# Reshaping a minibinder against a Flectobacillus DUF3127 protein

The binder covers a surface of a Flectobacillus DUF3127 domain-containing protein where a helical stretch lies beside several strands, mixing aromatic and charged side chains. The binder itself has 63 residues and includes three strands and a helix.

Target sequence: MQKQTLNAKFVSATPVQLIGEKNTKVRTITVDITENPQYPNCPVFQLIGDRCAFGDQLRTGDEIKLEYVIEARNYTKDGENRTITNLNVLNIFRTALTSLSLPNQTQPEPEEIF

Starting binder: GPLPERFYSANVRLKSGKEFALINFSYAQTEDELRRFIAKHAFDIPPSDLRILSYSYRDVPNQ

Structure prediction before any mutation:
Amino acid sequence: MQKQTLNAKFVSATPVQLIGEKNTKVRTITVDITENPQYPNCPVFQLIGDRCAFGDQLRTGDEIKLEYVIEARNYTKDGENRTITNLNVLNIFRTALTSLSLPNQTQPEPEEIF
Amino acid sequence: GPLPERFYSANVRLKSGKEFALINFSYAQTEDELRRFIAKHAFDIPPSDLRILSYSYRDVPNQ
């Protein structure tokens, strides 16, 4: 899968929702990549599973670098061809100058028996 | 066996003296691997220009 990158400002995240039989966590984030203020450009990216954690850790205005893949499904409904295209996030690197602790993190241990 | 992906939190310092608080997923298993990963993917700089000040993680998907 070809990886893409994008520099943007974080805008917002939707709440986590559970979908499908496996209760997969899903949420979306909106980012701002506007170059001309007359033509706002704020695309939406999908966070799946453990990637949903990014939505809890980012703040509006954070400068970020997204890594993502474009994934599309093509299907036919009522005789018409339809496509759903998702921008699925692989990673987000926040480039803001802050110190944050994530919940439920393991701190590094000495390599073996201490 | 396959190495787990990890969700990292790291505080780093660049050669310029600027500090960053980063979160990211990586297959890195050691501090040196994490440093190389962050230098390449977040900043596109040589690893020698980046220092890990502190970090923590959780394993994925075992978490």

Every structure and every effect on binding described here is a computer prediction, not a measurement. Each candidate is built from the current lead and compared with it, beginning with the starting binder. Swaps are always in the binder.

## Phenylalanine 20 to isoleucine, asparagine 24 to phenylalanine

What comes of two swaps on the second strand? The calculation favors them, and this candidate becomes the current lead. Phe24 meets target Phe93, as Asn24 did, while Ile20 gives up contacts with target Thr95 and Leu97 and only grazes Arg94. Pairing two aromatic rings may help, but neither swap is tested alone.

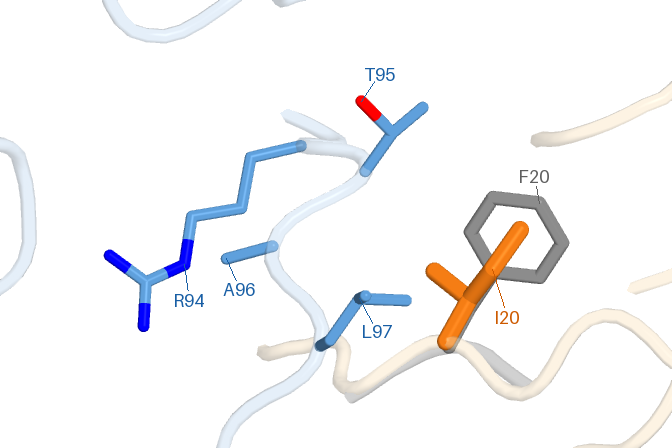
Phenylalanine 20 to isoleucine near target Arg94, Thr95 and Leu97, with the old side chain gray, the new one orange and target residues blue. Only one of the repeated predictions is pictured each time, with dashes for its possible hydrogen bonds; the discussion ignores those that don't recur across predictions.

## Phenylalanine 25 to leucine, phenylalanine 37 to methionine, arginine 58 to lysine

Can similar side chains stand in at three interface positions? They are strongly disfavored by the calculation. Leu25, on the second strand, keeps target Arg51 and Phe54 but loses Asp50, and Lys58 drops the salt bridge to that aspartate. Met37, in the helix, still reaches target Phe93. The loosened hold on Asp50 may contribute.

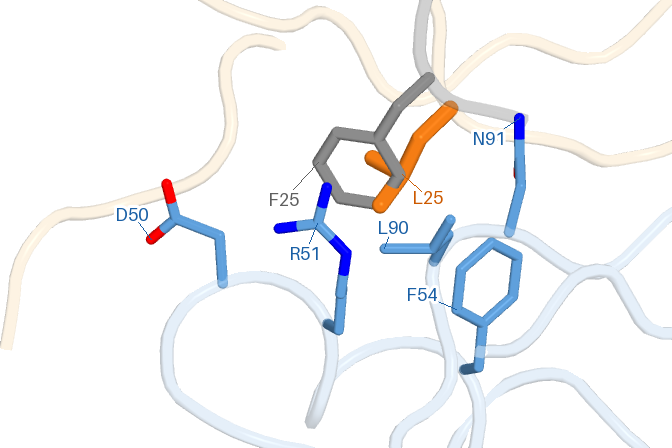
Phenylalanine 25 to leucine, with target Asp50, Arg51 and Phe54.

## Tyrosine 57 to threonine

Does a smaller residue suit the third strand? The calculation disfavors it. Neither side chain touches the target steadily, yet the binder moves and its Arg58 loses the salt bridge to target Asp50, suggesting an indirect effect.

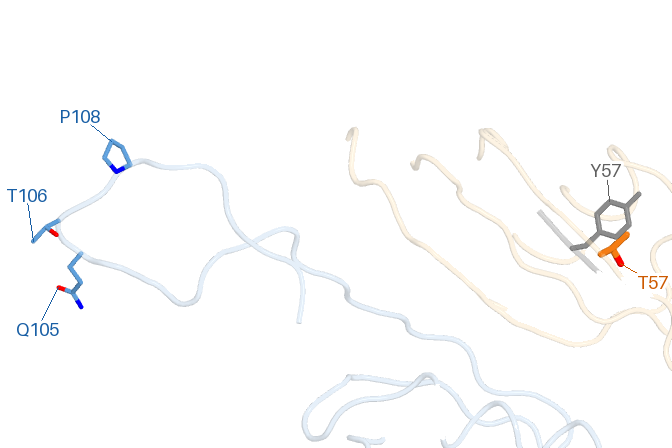
Tyrosine 57 to threonine, with target Gln105, Thr106 and Pro108.

## Alanine 42 to leucine

How does a larger hydrophobic residue fare in the helix? It is heavily disfavored, and the model cannot place the binder reliably. Ala42 sits against target Phe93, where there is probably room for little more than a methyl group.

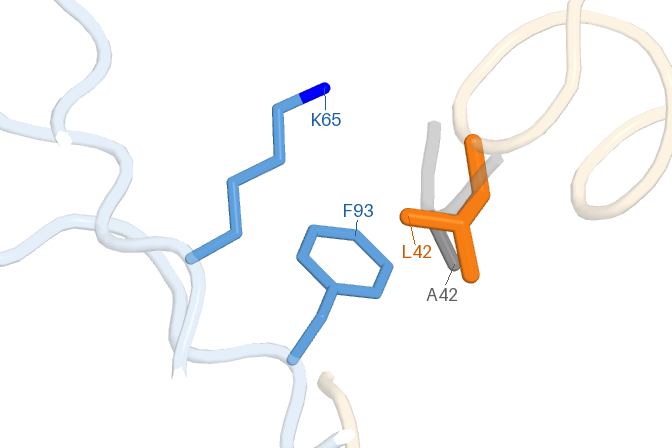
Alanine 42 to leucine, with target Lys65 and Phe93.

## Isoleucine 23 to phenylalanine

And a larger one on the second strand? This swap is strongly favored by the calculation and gives the new lead. Ile23 touched target Phe54 and Gln57, and Phe23 extends to Leu58 and Arg94 as well. The binder resettles, bringing its Leu22 against target Arg94. Better filling of this patch seems to outweigh losing the salt bridge from binder Arg58.

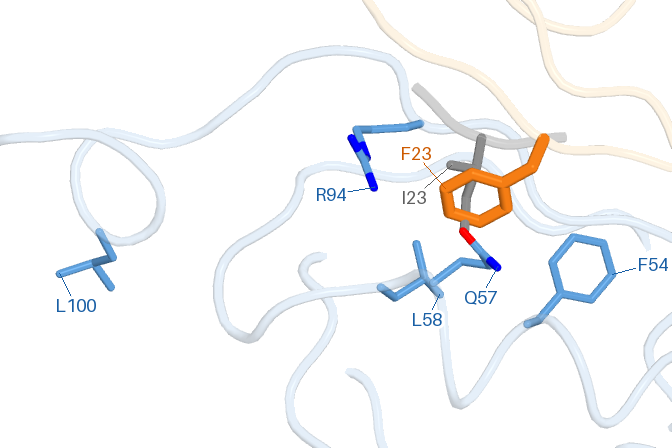
Isoleucine 23 to phenylalanine, with target Phe54, Gln57, Leu58 and Arg94.

## Phenylalanine 23 to glutamate, valine 60 to tyrosine

What about a charge there, along with a ring in the terminal loop? The calculation strongly disfavors the pair. Glu23 retains only target Gln57, while Tyr60 touches target Asp50 much as valine did. A carboxylate is probably a poor partner for the target's Phe54 and Leu58.

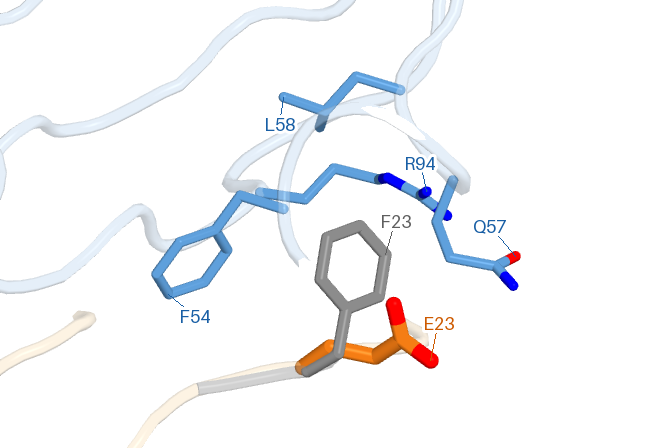
Phenylalanine 23 to glutamate, with target Phe54, Gln57, Leu58 and Arg94.

## Arginine 51 to glutamate, asparagine 62 to proline

Do a third-strand charge reversal and a terminal-loop proline matter? The calculation is indifferent, so the lead stays. Binder Arg51 only brushed target Phe114, and neither new residue makes a lasting contact.

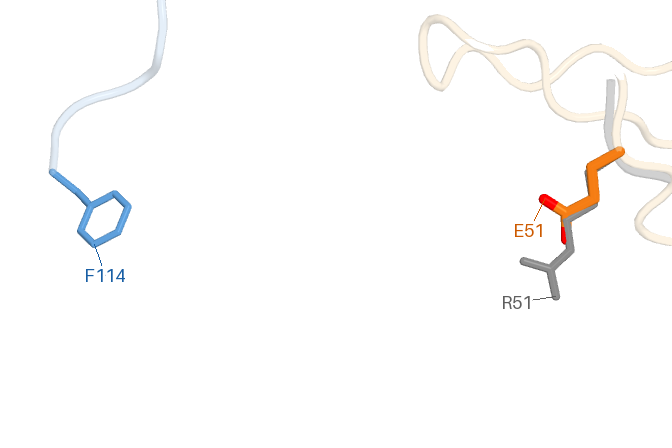
Arginine 51 to glutamate, with target Phe114.

## Lysine 15 to serine, histidine 41 to tryptophan, aspartate 49 to valine

How do two loop swaps and a bulkier helix residue fare? They are disfavored by the calculation. Trp41 preserves the backbone hydrogen bond to target Lys65 and the contact with Phe93, but loses histidine's hydrogen bond to Glu67. Ser15 and Val49 stay clear of the target. The lost bond may matter, though the binder also moves.

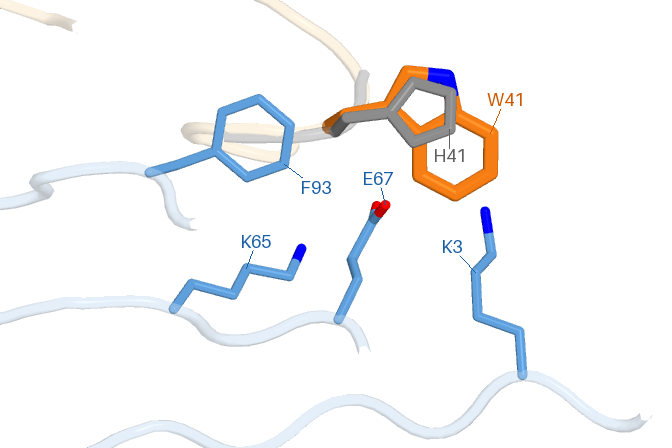
Histidine 41 to tryptophan, with target Lys65, Glu67 and Phe93.

## Phenylalanine 23 to tyrosine

What does one hydroxyl do to this ring? The calculation disfavors it. Tyr23 keeps target Gln57 but lets go of Phe54, Leu58 and Arg94, perhaps because the polar tip cannot settle where phenylalanine lay.

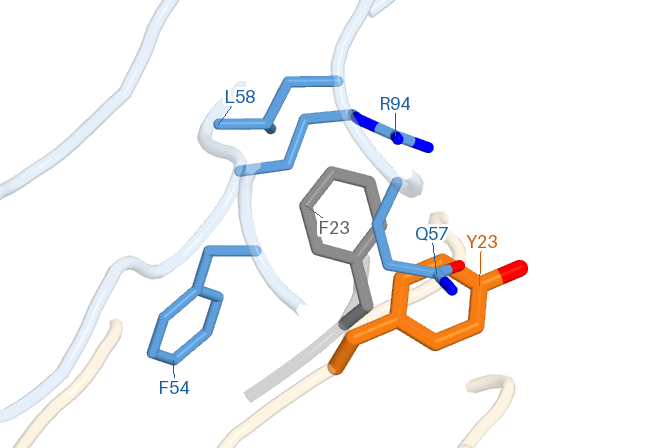
Phenylalanine 23 to tyrosine, with target Phe54, Gln57, Leu58 and Arg94.

## Lysine 18 to glycine

What if a side chain early in the second strand is removed? The candidate is neither favored nor disfavored, and the lead stands. Position 18 has no persistent target contact before or after.

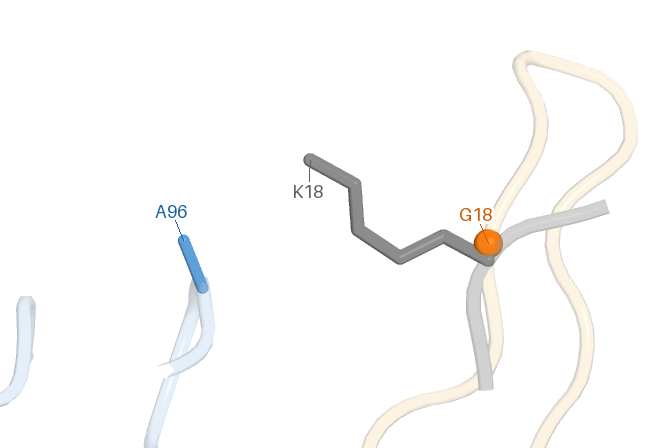
Lysine 18 to glycine, with target Ala96.

## Phenylalanine 25 to tyrosine

How is a hydroxyl received at this second-strand position? The calculation sees little difference, and Phe25 stays. Tyr25 keeps the ring's contacts with target Asp50, Arg51 and Phe54 and adds hydrogen bonds to Asp50 and the nearby backbone. These may merely repay the cost of taking polar groups out of water.

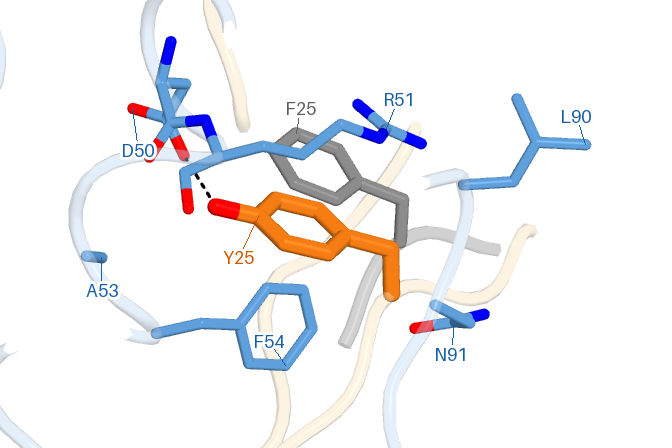
Phenylalanine 25 to tyrosine, with target Asp50, Arg51 and Phe54.

## Lysine 40 to arginine, phenylalanine 43 to leucine, proline 61 to arginine

What follows from two helix swaps and one in the terminal loop? The set is heavily disfavored. Leu43 loses phenylalanine's contact with target Thr95, Arg40 no longer skims target Lys65, and binder His41 loses its bond to target Glu67. Arg61 gains a backbone hydrogen bond to target Asp50, evidently too little to compensate.

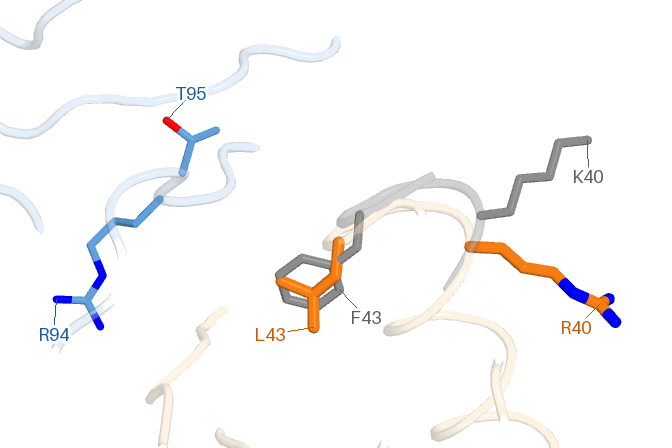
Phenylalanine 43 to leucine and lysine 40 to arginine, with target Arg94 and Thr95.

## Phenylalanine 23 to valine

Will a compact hydrophobic residue serve here? The calculation disfavors valine. It touches target Phe54 and Gln57 but misses Leu58 and Arg94, much like the original isoleucine. Reach appears to count as well as hydrophobicity.

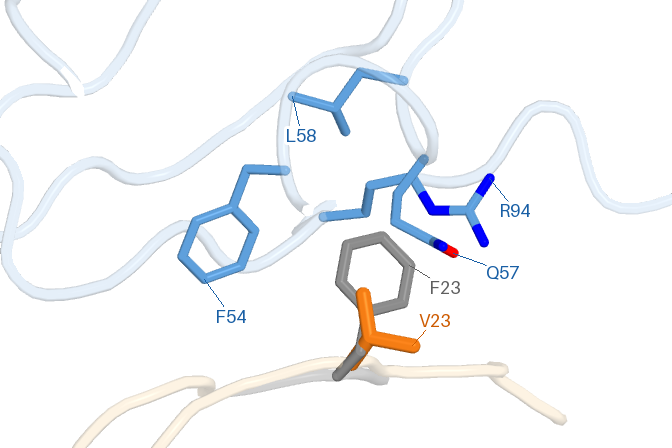
Phenylalanine 23 to valine, with target Phe54, Gln57, Leu58 and Arg94.

## Alanine 21 to leucine, phenylalanine 23 to tyrosine, arginine 58 to methionine

Does Tyr23 behave differently alongside two other strand swaps? This combination is strongly disfavored by the calculation. Leu21 makes a backbone hydrogen bond to target Arg94, but Tyr23 again keeps only Gln57, and Met58 loses faint contacts with target Asp50 and Ala53. The drop exceeds that for tyrosine alone, so its companions probably add to the cost.

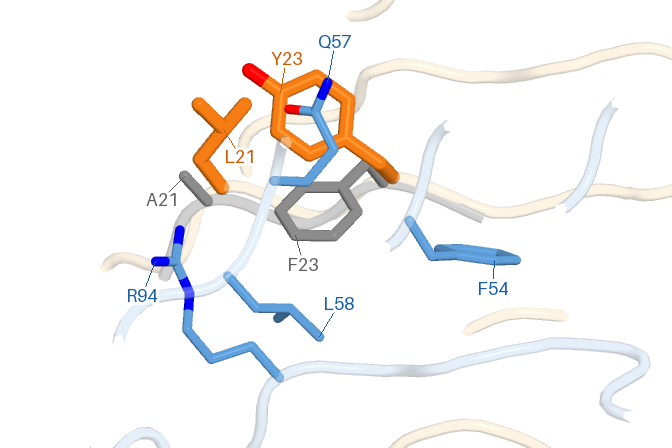
Phenylalanine 23 to tyrosine and alanine 21 to leucine, with target Phe54, Gln57, Leu58 and Arg94.

## Isoleucine 20 to phenylalanine, phenylalanine 23 to methionine

What if the ring moves along the second strand? The calculation finds it about even, leaving the lead unchanged. Met23 holds only target Gln57, while Phe20 recovers Thr95 and Leu97. The gain may offset the loss.

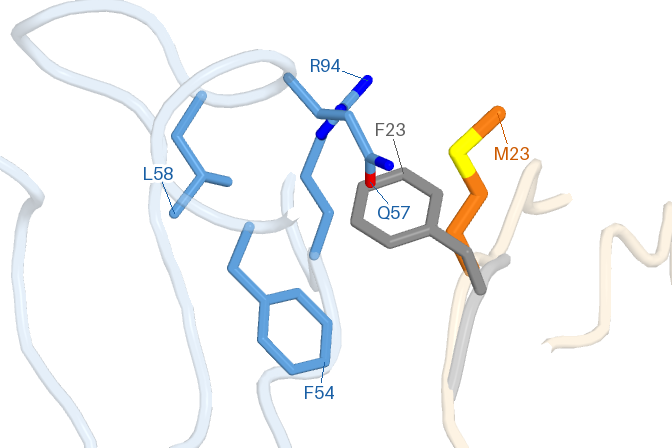
Phenylalanine 23 to methionine, with target Phe54, Gln57, Leu58 and Arg94.

## Lysine 15 to valine, histidine 41 to aspartate, alanine 42 to tyrosine

How do a loop swap and two adjacent helix swaps fare? The calculation strongly disfavors them, and no dependable binding arrangement emerges. Tyr42 may crowd target Phe93, as leucine seemed to, and Asp41 could repel target Glu67, which histidine bonded to.

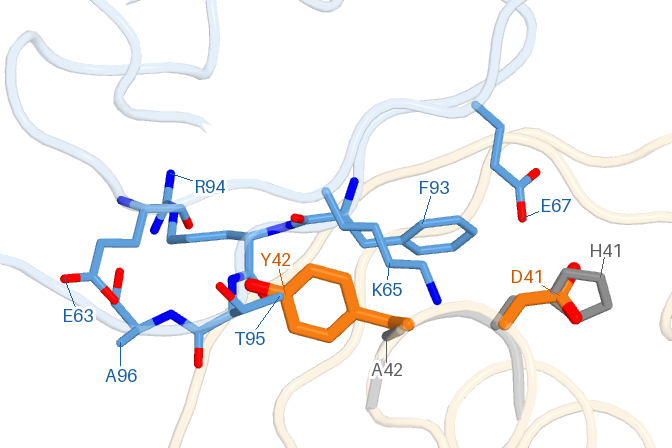
Histidine 41 to aspartate and alanine 42 to tyrosine, laid onto the earlier design's pose, with target Lys65, Glu67 and Phe93.

## Phenylalanine 25 to leucine

What does this swap do by itself? It is strongly disfavored. Leu25 keeps target Arg51, Phe54 and the backbone hydrogen bond to Asn91, but again loses Asp50, and the binder moves. Since tyrosine is tolerated, the site appears to need an aromatic ring's length and flat face.

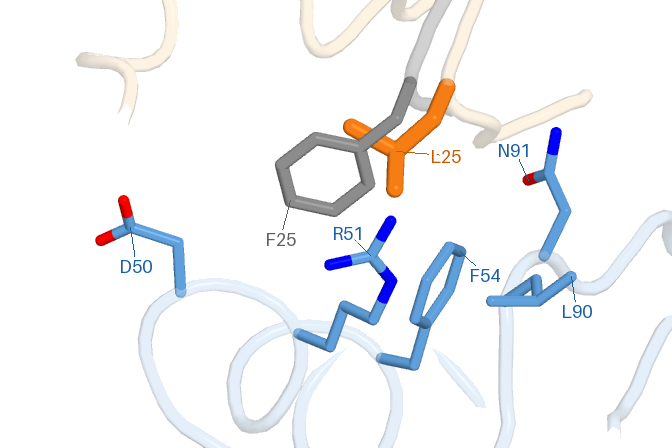
Phenylalanine 25 to leucine, with target Asp50, Arg51, Phe54 and Asn91.

## Phenylalanine 7 to tyrosine, leucine 14 to phenylalanine, arginine 51 to glutamate

What do two first-strand swaps and the charge reversal bring? They are favored by the calculation and carried forward. Phe14 reaches target Phe114, where leucine had no steady partner, and binder Ile20 settles against target Arg94, Thr95 and Ala96. Tyr7 keeps target Ala53 but loses Phe54, and Glu51 stays out of contact. The added nonpolar contact may explain the gain, though no swap is isolated.

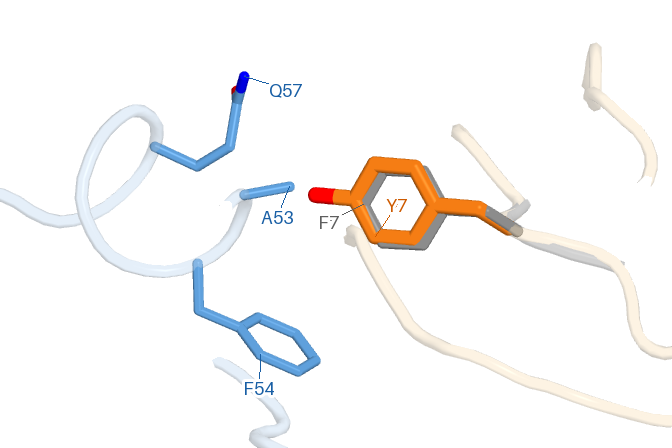
Phenylalanine 7 to tyrosine, with target Ala53, Phe54 and Gln57.

## What this target wants

That candidate is the best overall, strongly favored over the start and with a confidently predicted interface. It carries Tyr7, Phe14, Ile20, Phe23, Phe24 and Glu51.

Final binder: GPLPERYYSANVRFKSGKEIALFFFSYAQTEDELRRFIAKHAFDIPPSDLEILSYSYRDVPNQ

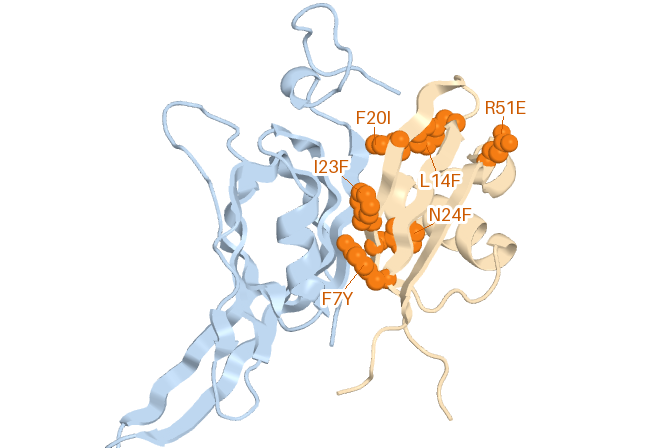
The final complex, with the target pale blue, the binder pale orange and side chains that differ from the start as orange spheres.

The predictions favor an aromatic second strand. Phenylalanine does best at binder position 23, although Gln57 is its only steady target partner in the final model. Position 25 wants phenylalanine or tyrosine against target Asp50, Arg51 and Phe54. Binder Phe24, Phe37, His41 and a small Ala42 gather around target Phe93. Phe14 and Phe43 meet target Phe114, and salt bridges join binder Glu5 and Arg58 to target Arg51 and Asp50, respectively, though these residues are never tested singly.

The predictions argue against bulk at binder position 42, leucine at 25, small or polar residues at 23, and threonine in place of Tyr57. Extra hydrogen bonds alone bring no clear predicted gain, so close packing is the thing to preserve.